# Mutating a minibinder against a Streptomyces Mrr domain protein

The target is a type IV restriction endonuclease Mrr domain-containing protein from Streptomyces, possibly just one domain of it. Every structure and binding effect here is computed, not measured.

Target sequence: MVRDEMTSREYQVGDAITVPWGLDLVQGTVVGAYGEGLGLRVLVEVDLGDGSTEVLPFPPRALEIAQQPEGQSPPGAWVQASRYEESLSRVLSKILHAHVPEWLGGVEVNARLGEAREIDFLAQLPDRLLLVEAKHYRDVQRPLNTSTLDQVEAYLRGLRRNSPPAVALVVTNAKVPLSVIERAEKYREASVPMWVAGWREWDTPVELEMALAEALRFPVSG

Starting design: MRRRRLSKKYRERLYDEAGDILWDYSKERGIDLGLTDEEEEAVIEFIFGEDMTNYNVMLELLKEILKDPDEFDEVVKYVKKEILGR

Computed backbone of the complex, before any changes:
């Protein structure tokens, strides 16, 4: 049993402490705790910088790391994922303009569909919305998770009733296992217009273009 | 100026990077972690805390726990039993 060894520090109500917040480390005051062992949580009242506060639970080990000068590191895969998405945006635009030459729009990045939803890419085509989610993994041999398709299906269900018809594509640099391909096929059989394609920045985008062509030809009820 | 929680985009990338770290861990040990998608997500959420409030601290926390395979195994066991009811 190693539960107590996961923290080397006791926290007292009233302690001033540095806590993790967003992309920063910020100040807070310990106001309590609950749970025990691995489930122990320290309640910290966090100063949000605008005169407001919020009480949040933290695992003790996260607070320990936040006190350490070397415990901070830059965002790991963020840069690589952003570069992939940038390259994908350009490739998507090129393919779409080639297949829909009458379309004069652009691929919108980090688009919002409604107040709370954000999609990696949106193309507002003449007869449909194209929604694209990108998944970038550090190791291309890591298999894409089927839950990714379920998350995108949830986006489709959340569209307003008066939205134009939408089709969705998941694009990944990762391995696309048969189970993911079959899940997308099952969605399409149920009239949920879902595609998945592998694409890596160094590859000719044959698979991606084939998936897009299918999504563009999918019958949408007007 | 109000300091902000991680956006949904940052949270999604945090999950993706945590999955990469677990993938590397599995390969380094030559083992299959045997986690369903639900189990993996629950383990990550448990380690990160309820709000996932700092990208770098959360990833360092995961890496620190993985330095001790017995600690990681205890976390997985706890999450399966106490969080997922298994």

The binder has 86 residues and four helices. Its arginine-rich N-terminus lies against target W21 and L48. Helix 1 runs past target W78 and E85 toward target K135, R138 and R142, and helix 2 reaches target N145. Helix 3 and the loop before it cover target P20, G22 and I65, while helix 4 meets target L38 and R61.

Each round mutates the reference, the best design so far, and is compared with it. Residues belong to the binder unless marked as the target's.

## Round 1: M1Y+V57L

M1Y+V57L is predicted to be harmless. Position 1 only grazes the target with either side chain. In helix 3, leucine keeps valine's packing against target P20, A62 and I65 and adds target A66, but the pair brings no gain. The starting design remains the reference.

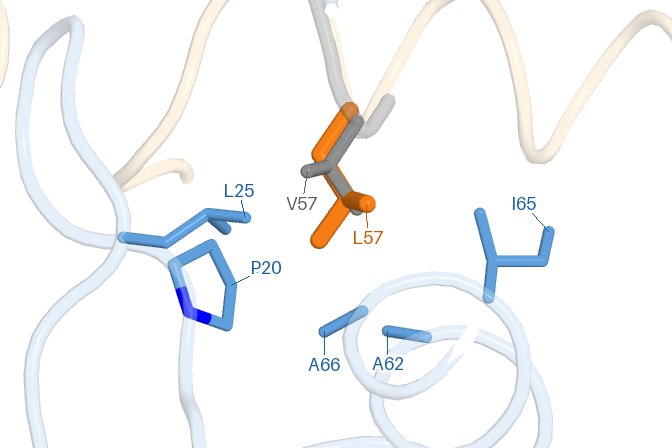
V57L with target P20, L25, A62, I65 and A66; in close-ups the old side chain is gray, the new one orange and the target's residues blue. Here and below, any dashes link polar atoms that lie close in one sampled model; the description keeps to bonds found in a majority of the models.

## Round 2: N54I+N56Q

N54I+N56Q ranks level with the reference. Loop residue N54 gives up hydrogen bonds to the backbone of target G22 and D24, and isoleucine instead packs against target P20, D24 and L25. Q56 settles on target G71. Added packing may offset the lost polar contacts. Neither mutation is kept.

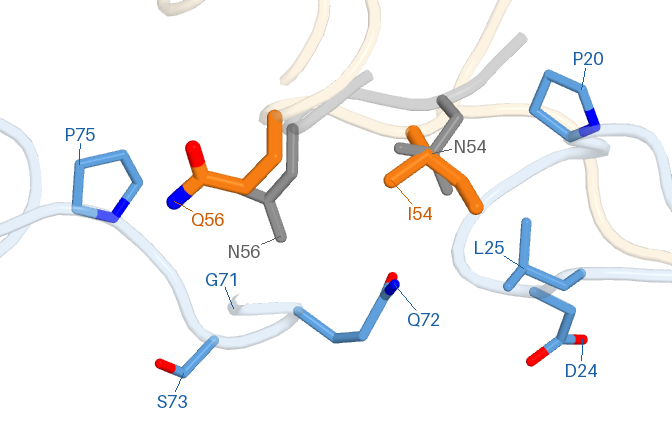
N54I+N56Q with target P20, D24, L25, G71, S73 and P75.

## Round 3: R4K

With R4K, the modelled interaction is essentially unchanged. Both residues form a backbone hydrogen bond with target W21, a contact that need not depend on which basic side chain is present. R4 stays.

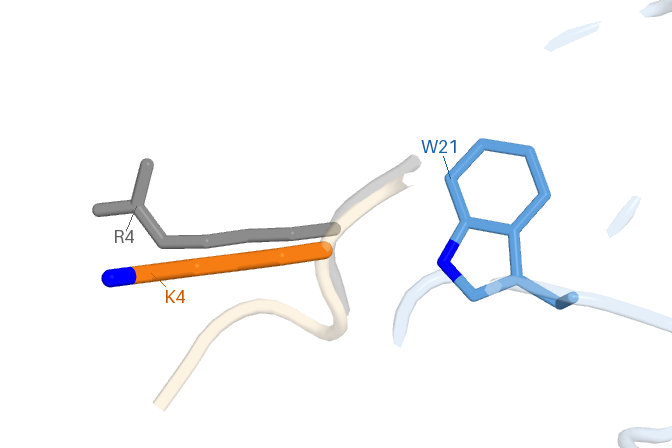
R4K beside target W21.

## Round 4: N56Y

N56Y makes no appreciable predicted difference. N56, in helix 3, brushes target loop residues S73 and P75. The larger tyrosine packs against target S73 but forms no hydrogen bond, and it is not adopted.

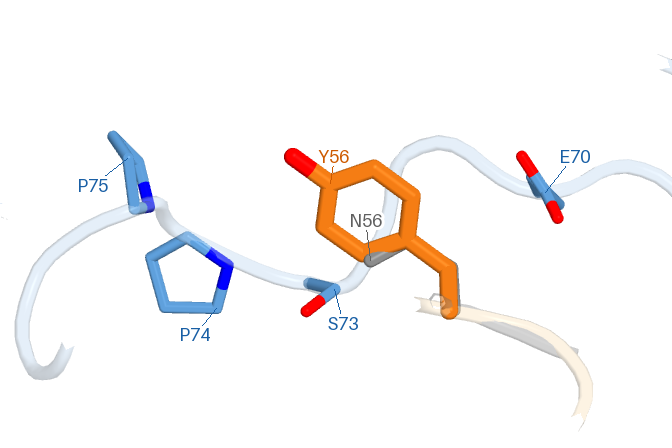
N56Y with target E70, S73, P74 and P75.

## Round 5: N56G+Y78P

N56G+Y78P is expected to bind about as well as the reference. G56 only skims target S73, and proline removes the packing of Y78 on target L38, suggesting that this helix 4 contact is dispensable. Proline can also disrupt a helix, so a level ranking is no recommendation. The reference stands.

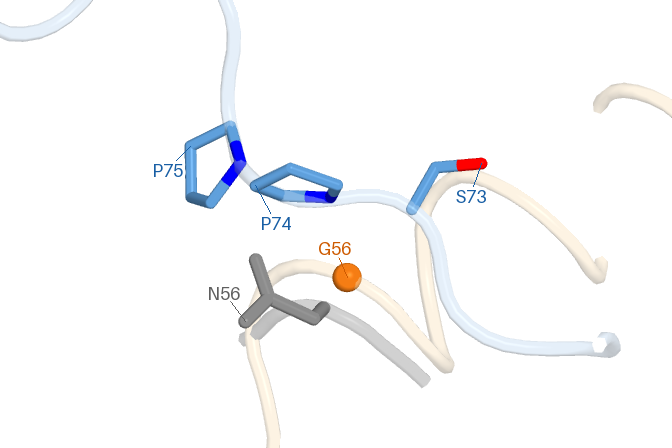
N56G with target S73, P74 and P75.

## Round 6: R4Y+E71W

R4Y+E71W gives neither a predicted gain nor a loss. Y4 loses the backbone hydrogen bond with target W21, and W71 loses the salt bridge to target R61. Both aromatic rings make only glancing contact, so neither original interaction appears essential. The pair is dropped.

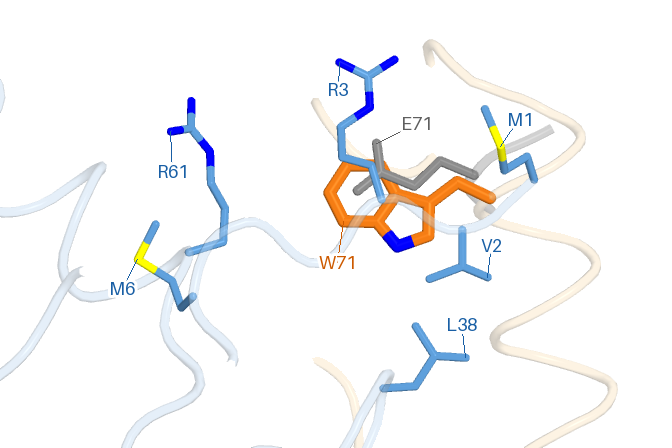
E71W with nearby target residues, including R3, L38 and R61.

## Round 7: T53E

T53E is predicted to be harmless. In the loop before helix 3, T53 hydrogen-bonds to the backbone of target P20, W21 and G22 and packs on target W21 and F58. Glutamate merely brushes target G22. The contacts do not explain why losing so much costs so little. T53 stays.

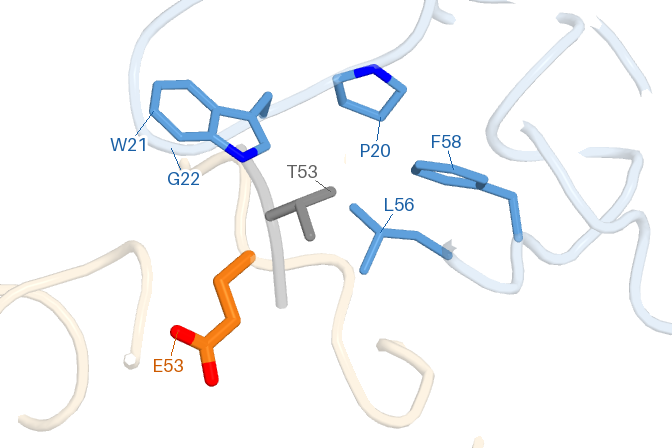
T53E with target P20, W21, G22, L56 and F58.

## Round 8: D16K

D16K is expected to be a far weaker binder. D16, in helix 1, forms a salt bridge with target K135, packs on target Y137 and makes a backbone hydrogen bond with target R142. With lysine, the binder can no longer be placed reliably on the target. The likely cause is that a longer, positive side chain faces target K135, turning attraction into repulsion. D16 is retained.

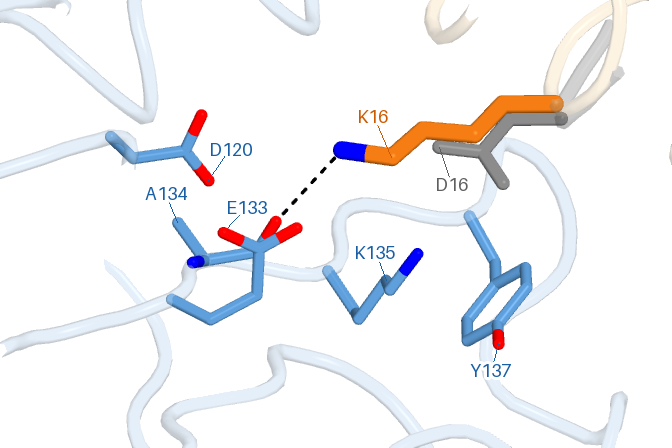
D16K with target D120, E133, A134, K135 and Y137.

## Round 9: E60K+V75I

E60K+V75I ranks about the same as the reference. Glutamate and lysine at position 60 both rest on target I65, probably through their hydrocarbon stems, which would make the charge unimportant to that contact. I75 packs on target L38 as valine does. The pair is not kept.

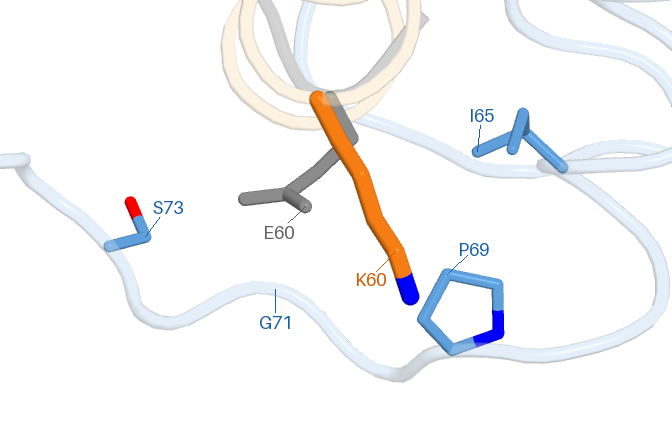
E60K with target I65, P69, G71 and S73.

## Round 10: V57I

The modelled interaction holds steady with V57I. Isoleucine adds target L25 and A66 to valine's contacts with target P20, A62 and I65. As with leucine in round 1, this nonpolar patch seems to accept extra bulk without rewarding it. V57 stays.

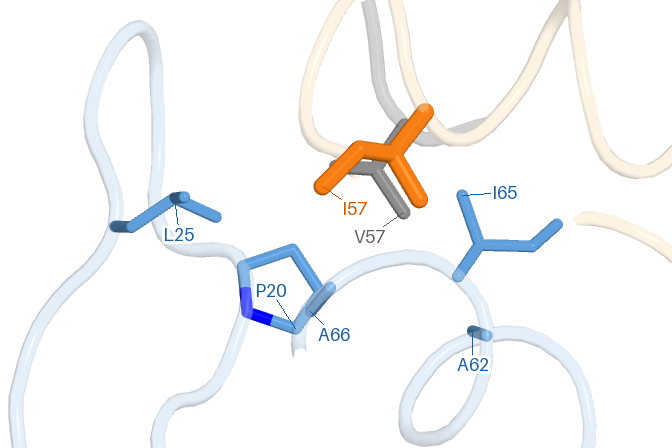
V57I with target P20, L25, A62, I65 and A66.

## Round 11: V75I

On its own, V75I is predicted to be neutral. Both branched side chains lie against target L38, and the extra carbon finds no new partner. The reference is unchanged.

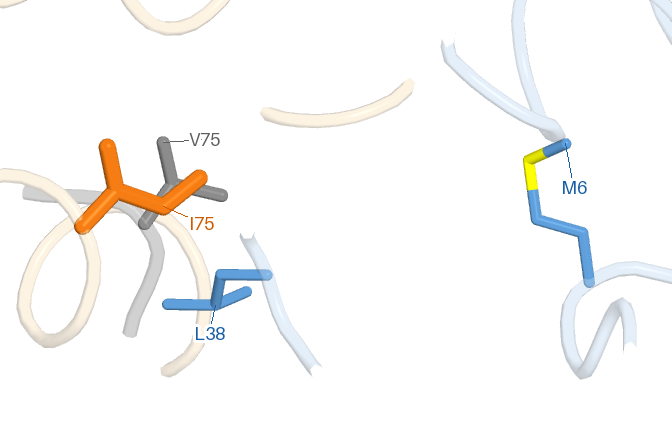
V75I with target M6 and L38.

## Round 12: E64Y

E64Y leaves the ranking where it is. E64, in helix 3, sits loosely near target R61 and I65, whereas tyrosine packs against target R61 and hydrogen-bonds to it. An aromatic ring is a reasonable partner for arginine, but the closer contact brings no predicted benefit and is not kept.

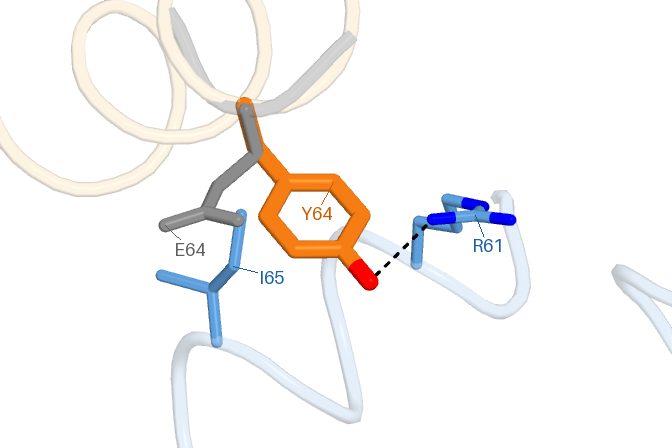
E64Y with target R61 and I65.

## Round 13: R3P+D51Y

R3P+D51Y is predicted to be harmless. P3 still packs on target W21 and V26 but loses arginine's salt bridge to target D24, its backbone hydrogen bond with target W21 and all contact with target L48. Y51 turns a light touch on target P57 into packing. The changes may cancel, or both may matter little. Neither is adopted.

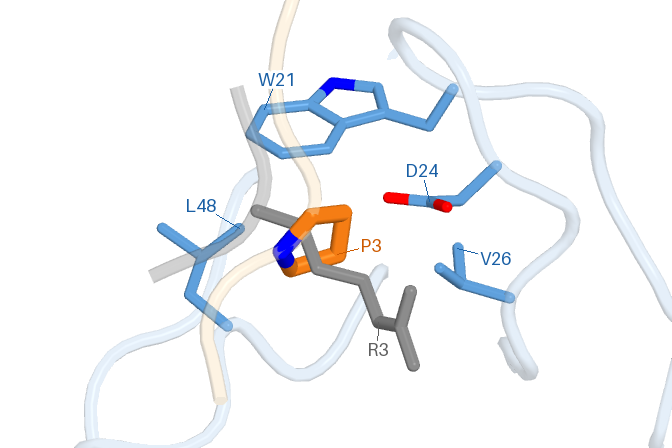
R3P with target W21, D24, V26 and L48.

## Round 14: E41V

E41V brings a predicted gain. In helix 2, E41 grazes target S147 and Q151, and valine just as lightly touches target N145 and S147, so its own contacts explain little. Nearby, D37 gains a backbone hydrogen bond with target N145, and E40 a salt bridge to target R142. Removing a long, charged side chain with no partner may let the helix seat better. This design becomes the reference.

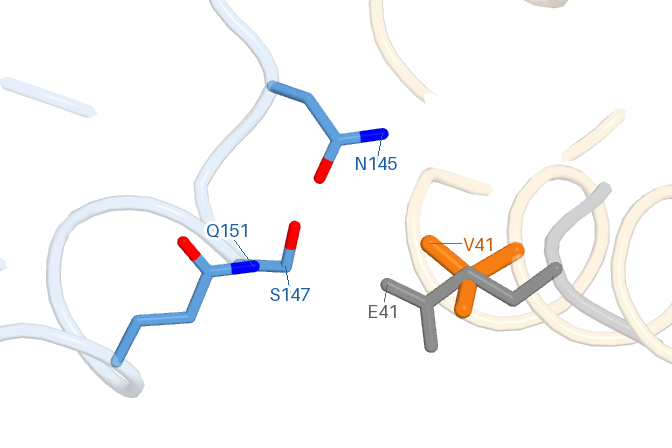
E41V with target N145, S147 and Q151.

## Round 15: D20N+E60K

D20N+E60K ranks higher. In helix 1, N20 keeps aspartate's packing on target R138 and the hydrogen bond to that residue's backbone. It loses the packing on target Y137 and trades salt bridges with target R138 and R142 for a hydrogen bond to the latter. Meanwhile, E17 pairs with target R138, and R13 hydrogen-bonds to target S82. K60 still rests on target I65.

A neutral amide may preserve hydrogen bonding while easing the crowding of acids along helix 1. The level result with E60K in round 9 hints at D20N as the cause, but no variant isolates it. Both mutations join the reference.

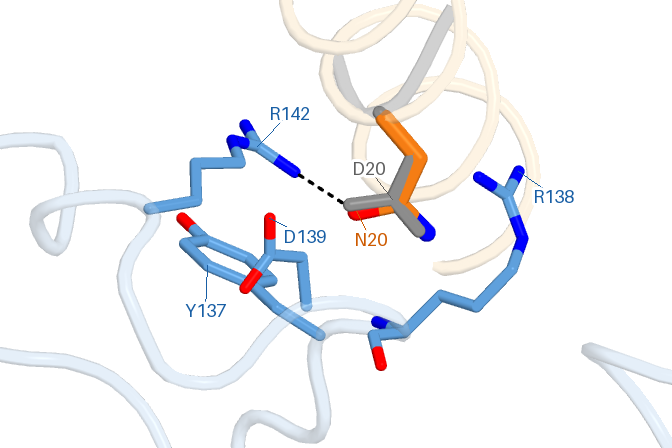
D20N with target Y137, R138, D139 and R142.

## Round 16: L6P+N56Y

The modelled interaction gets stronger with L6P+N56Y. L6 packs on target G22, while P6 also reaches target L23 and may stiffen the loop before helix 1. N56 only skims the target loop from G71 to P75, whereas Y56 packs on target E70 and Q72 and hydrogen-bonds to the backbone of target Q68. N54 also gains a backbone hydrogen bond with target G22.

N56Y alone was neutral on the starting design, where it sat differently, so the gain could come from proline, the pairing or the changed background. Both mutations are carried forward.

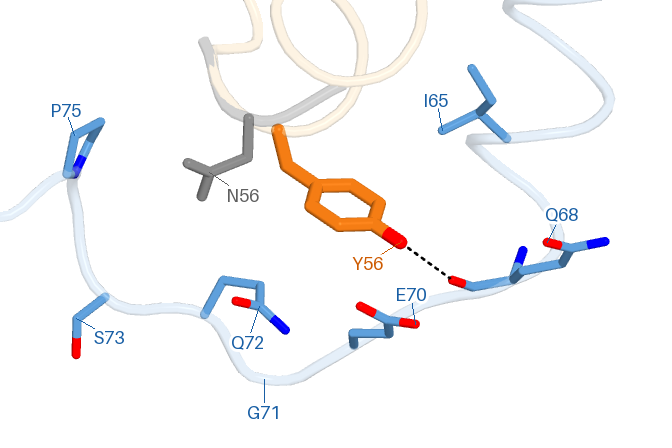
N56Y with target Q68, E70, G71, Q72, S73 and P75.

## Round 17: E12D

E12D is predicted to be harmless. In helix 1, E12 forms a salt bridge with target R117 but lies near the like charges of target D120 and E133. The shorter aspartate loses the bridge and the closeness to target D120, so lost attraction and reduced repulsion may balance. E12 stays.

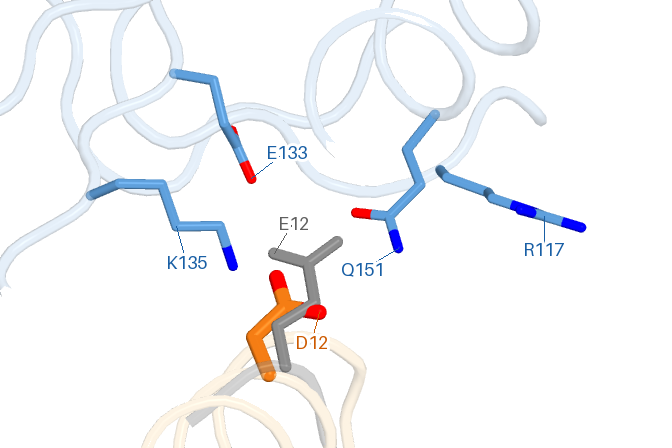
E12D with target R117, E133, K135 and Q151.

## Round 18: D37Q+N54F

D37Q+N54F ranks lower. Q37 keeps packing on target N145 and a hydrogen bond to target T146, but loses the backbone-mediated bonds to both. F54 packs on target P20 and F58 while giving up hydrogen bonds to target G22 and D24, and the bridge from E40 to target R142 disappears.

Isoleucine at position 54 was tolerated in round 2, so losing asparagine's bonds may not be the whole explanation. The ring's bulk or the longer side chain at 37 could be responsible. Neither mutation is kept.

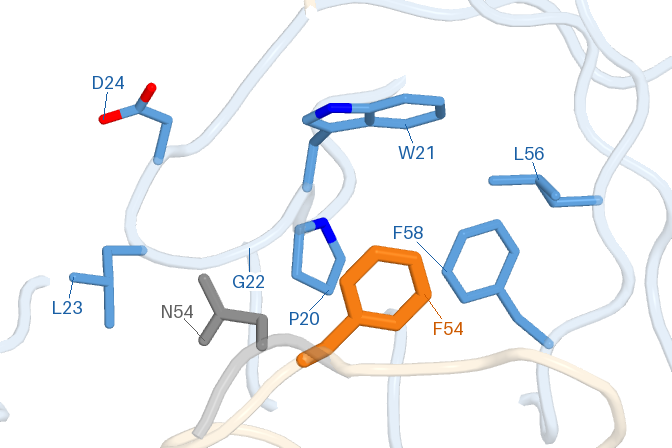
N54F with target P20, W21, G22, D24 and F58.

## The final design

The best design overall comes from round 16 and carries L6P+D20N+E41V+N56Y+E60K. It ranks far higher than the start, and its interface is predicted with confidence.

Final design: MRRRRPSKKYRERLYDEAGNILWDYSKERGIDLGLTDEEEVAVIEFIFGEDMTNYYVMLKLLKEILKDPDEFDEVVKYVKKEILGR

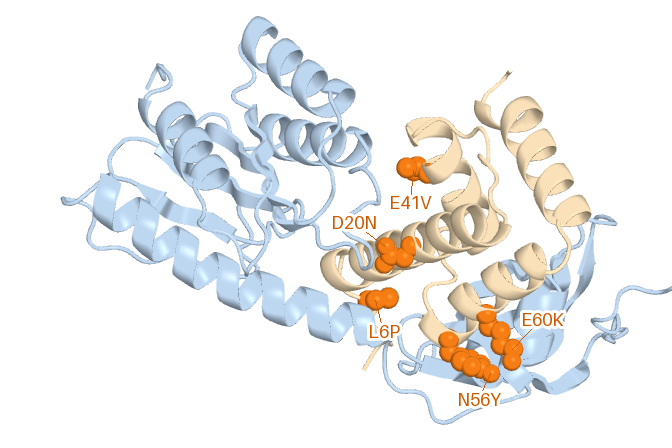
The final complex, with the target pale blue, the binder pale orange and side chains that differ from the start as orange spheres.

## What this target wants

The predictions favor a helix 1 that complements the target's charges. The clearest case is aspartate at 16, facing target K135. K9 and R13 pair with target E85, E17 and D24 with target R138, and K27 with target D139, while Y10 and W23 supply aromatic packing. These supporting positions were never mutated, so their roles rest on modelled contacts alone.

In helix 2, the predictions favor valine over glutamate at 41, with D37 hydrogen-bonding to target N145 and T146 and E40 meeting target R142. Asparagine at 20 with lysine at 60, and proline at 6 with tyrosine at 56, are favored as pairs. Around helix 3, N54 and Y55 hydrogen-bond to the target's backbone, and a modest aliphatic side chain suffices at 57.

The predictions argue most strongly against lysine, and probably any positive charge, at 16, and also against combining glutamine at 37 with phenylalanine at 54. Extra bulk at 57, 64 or 75 earns no predicted benefit, even where it adds contacts.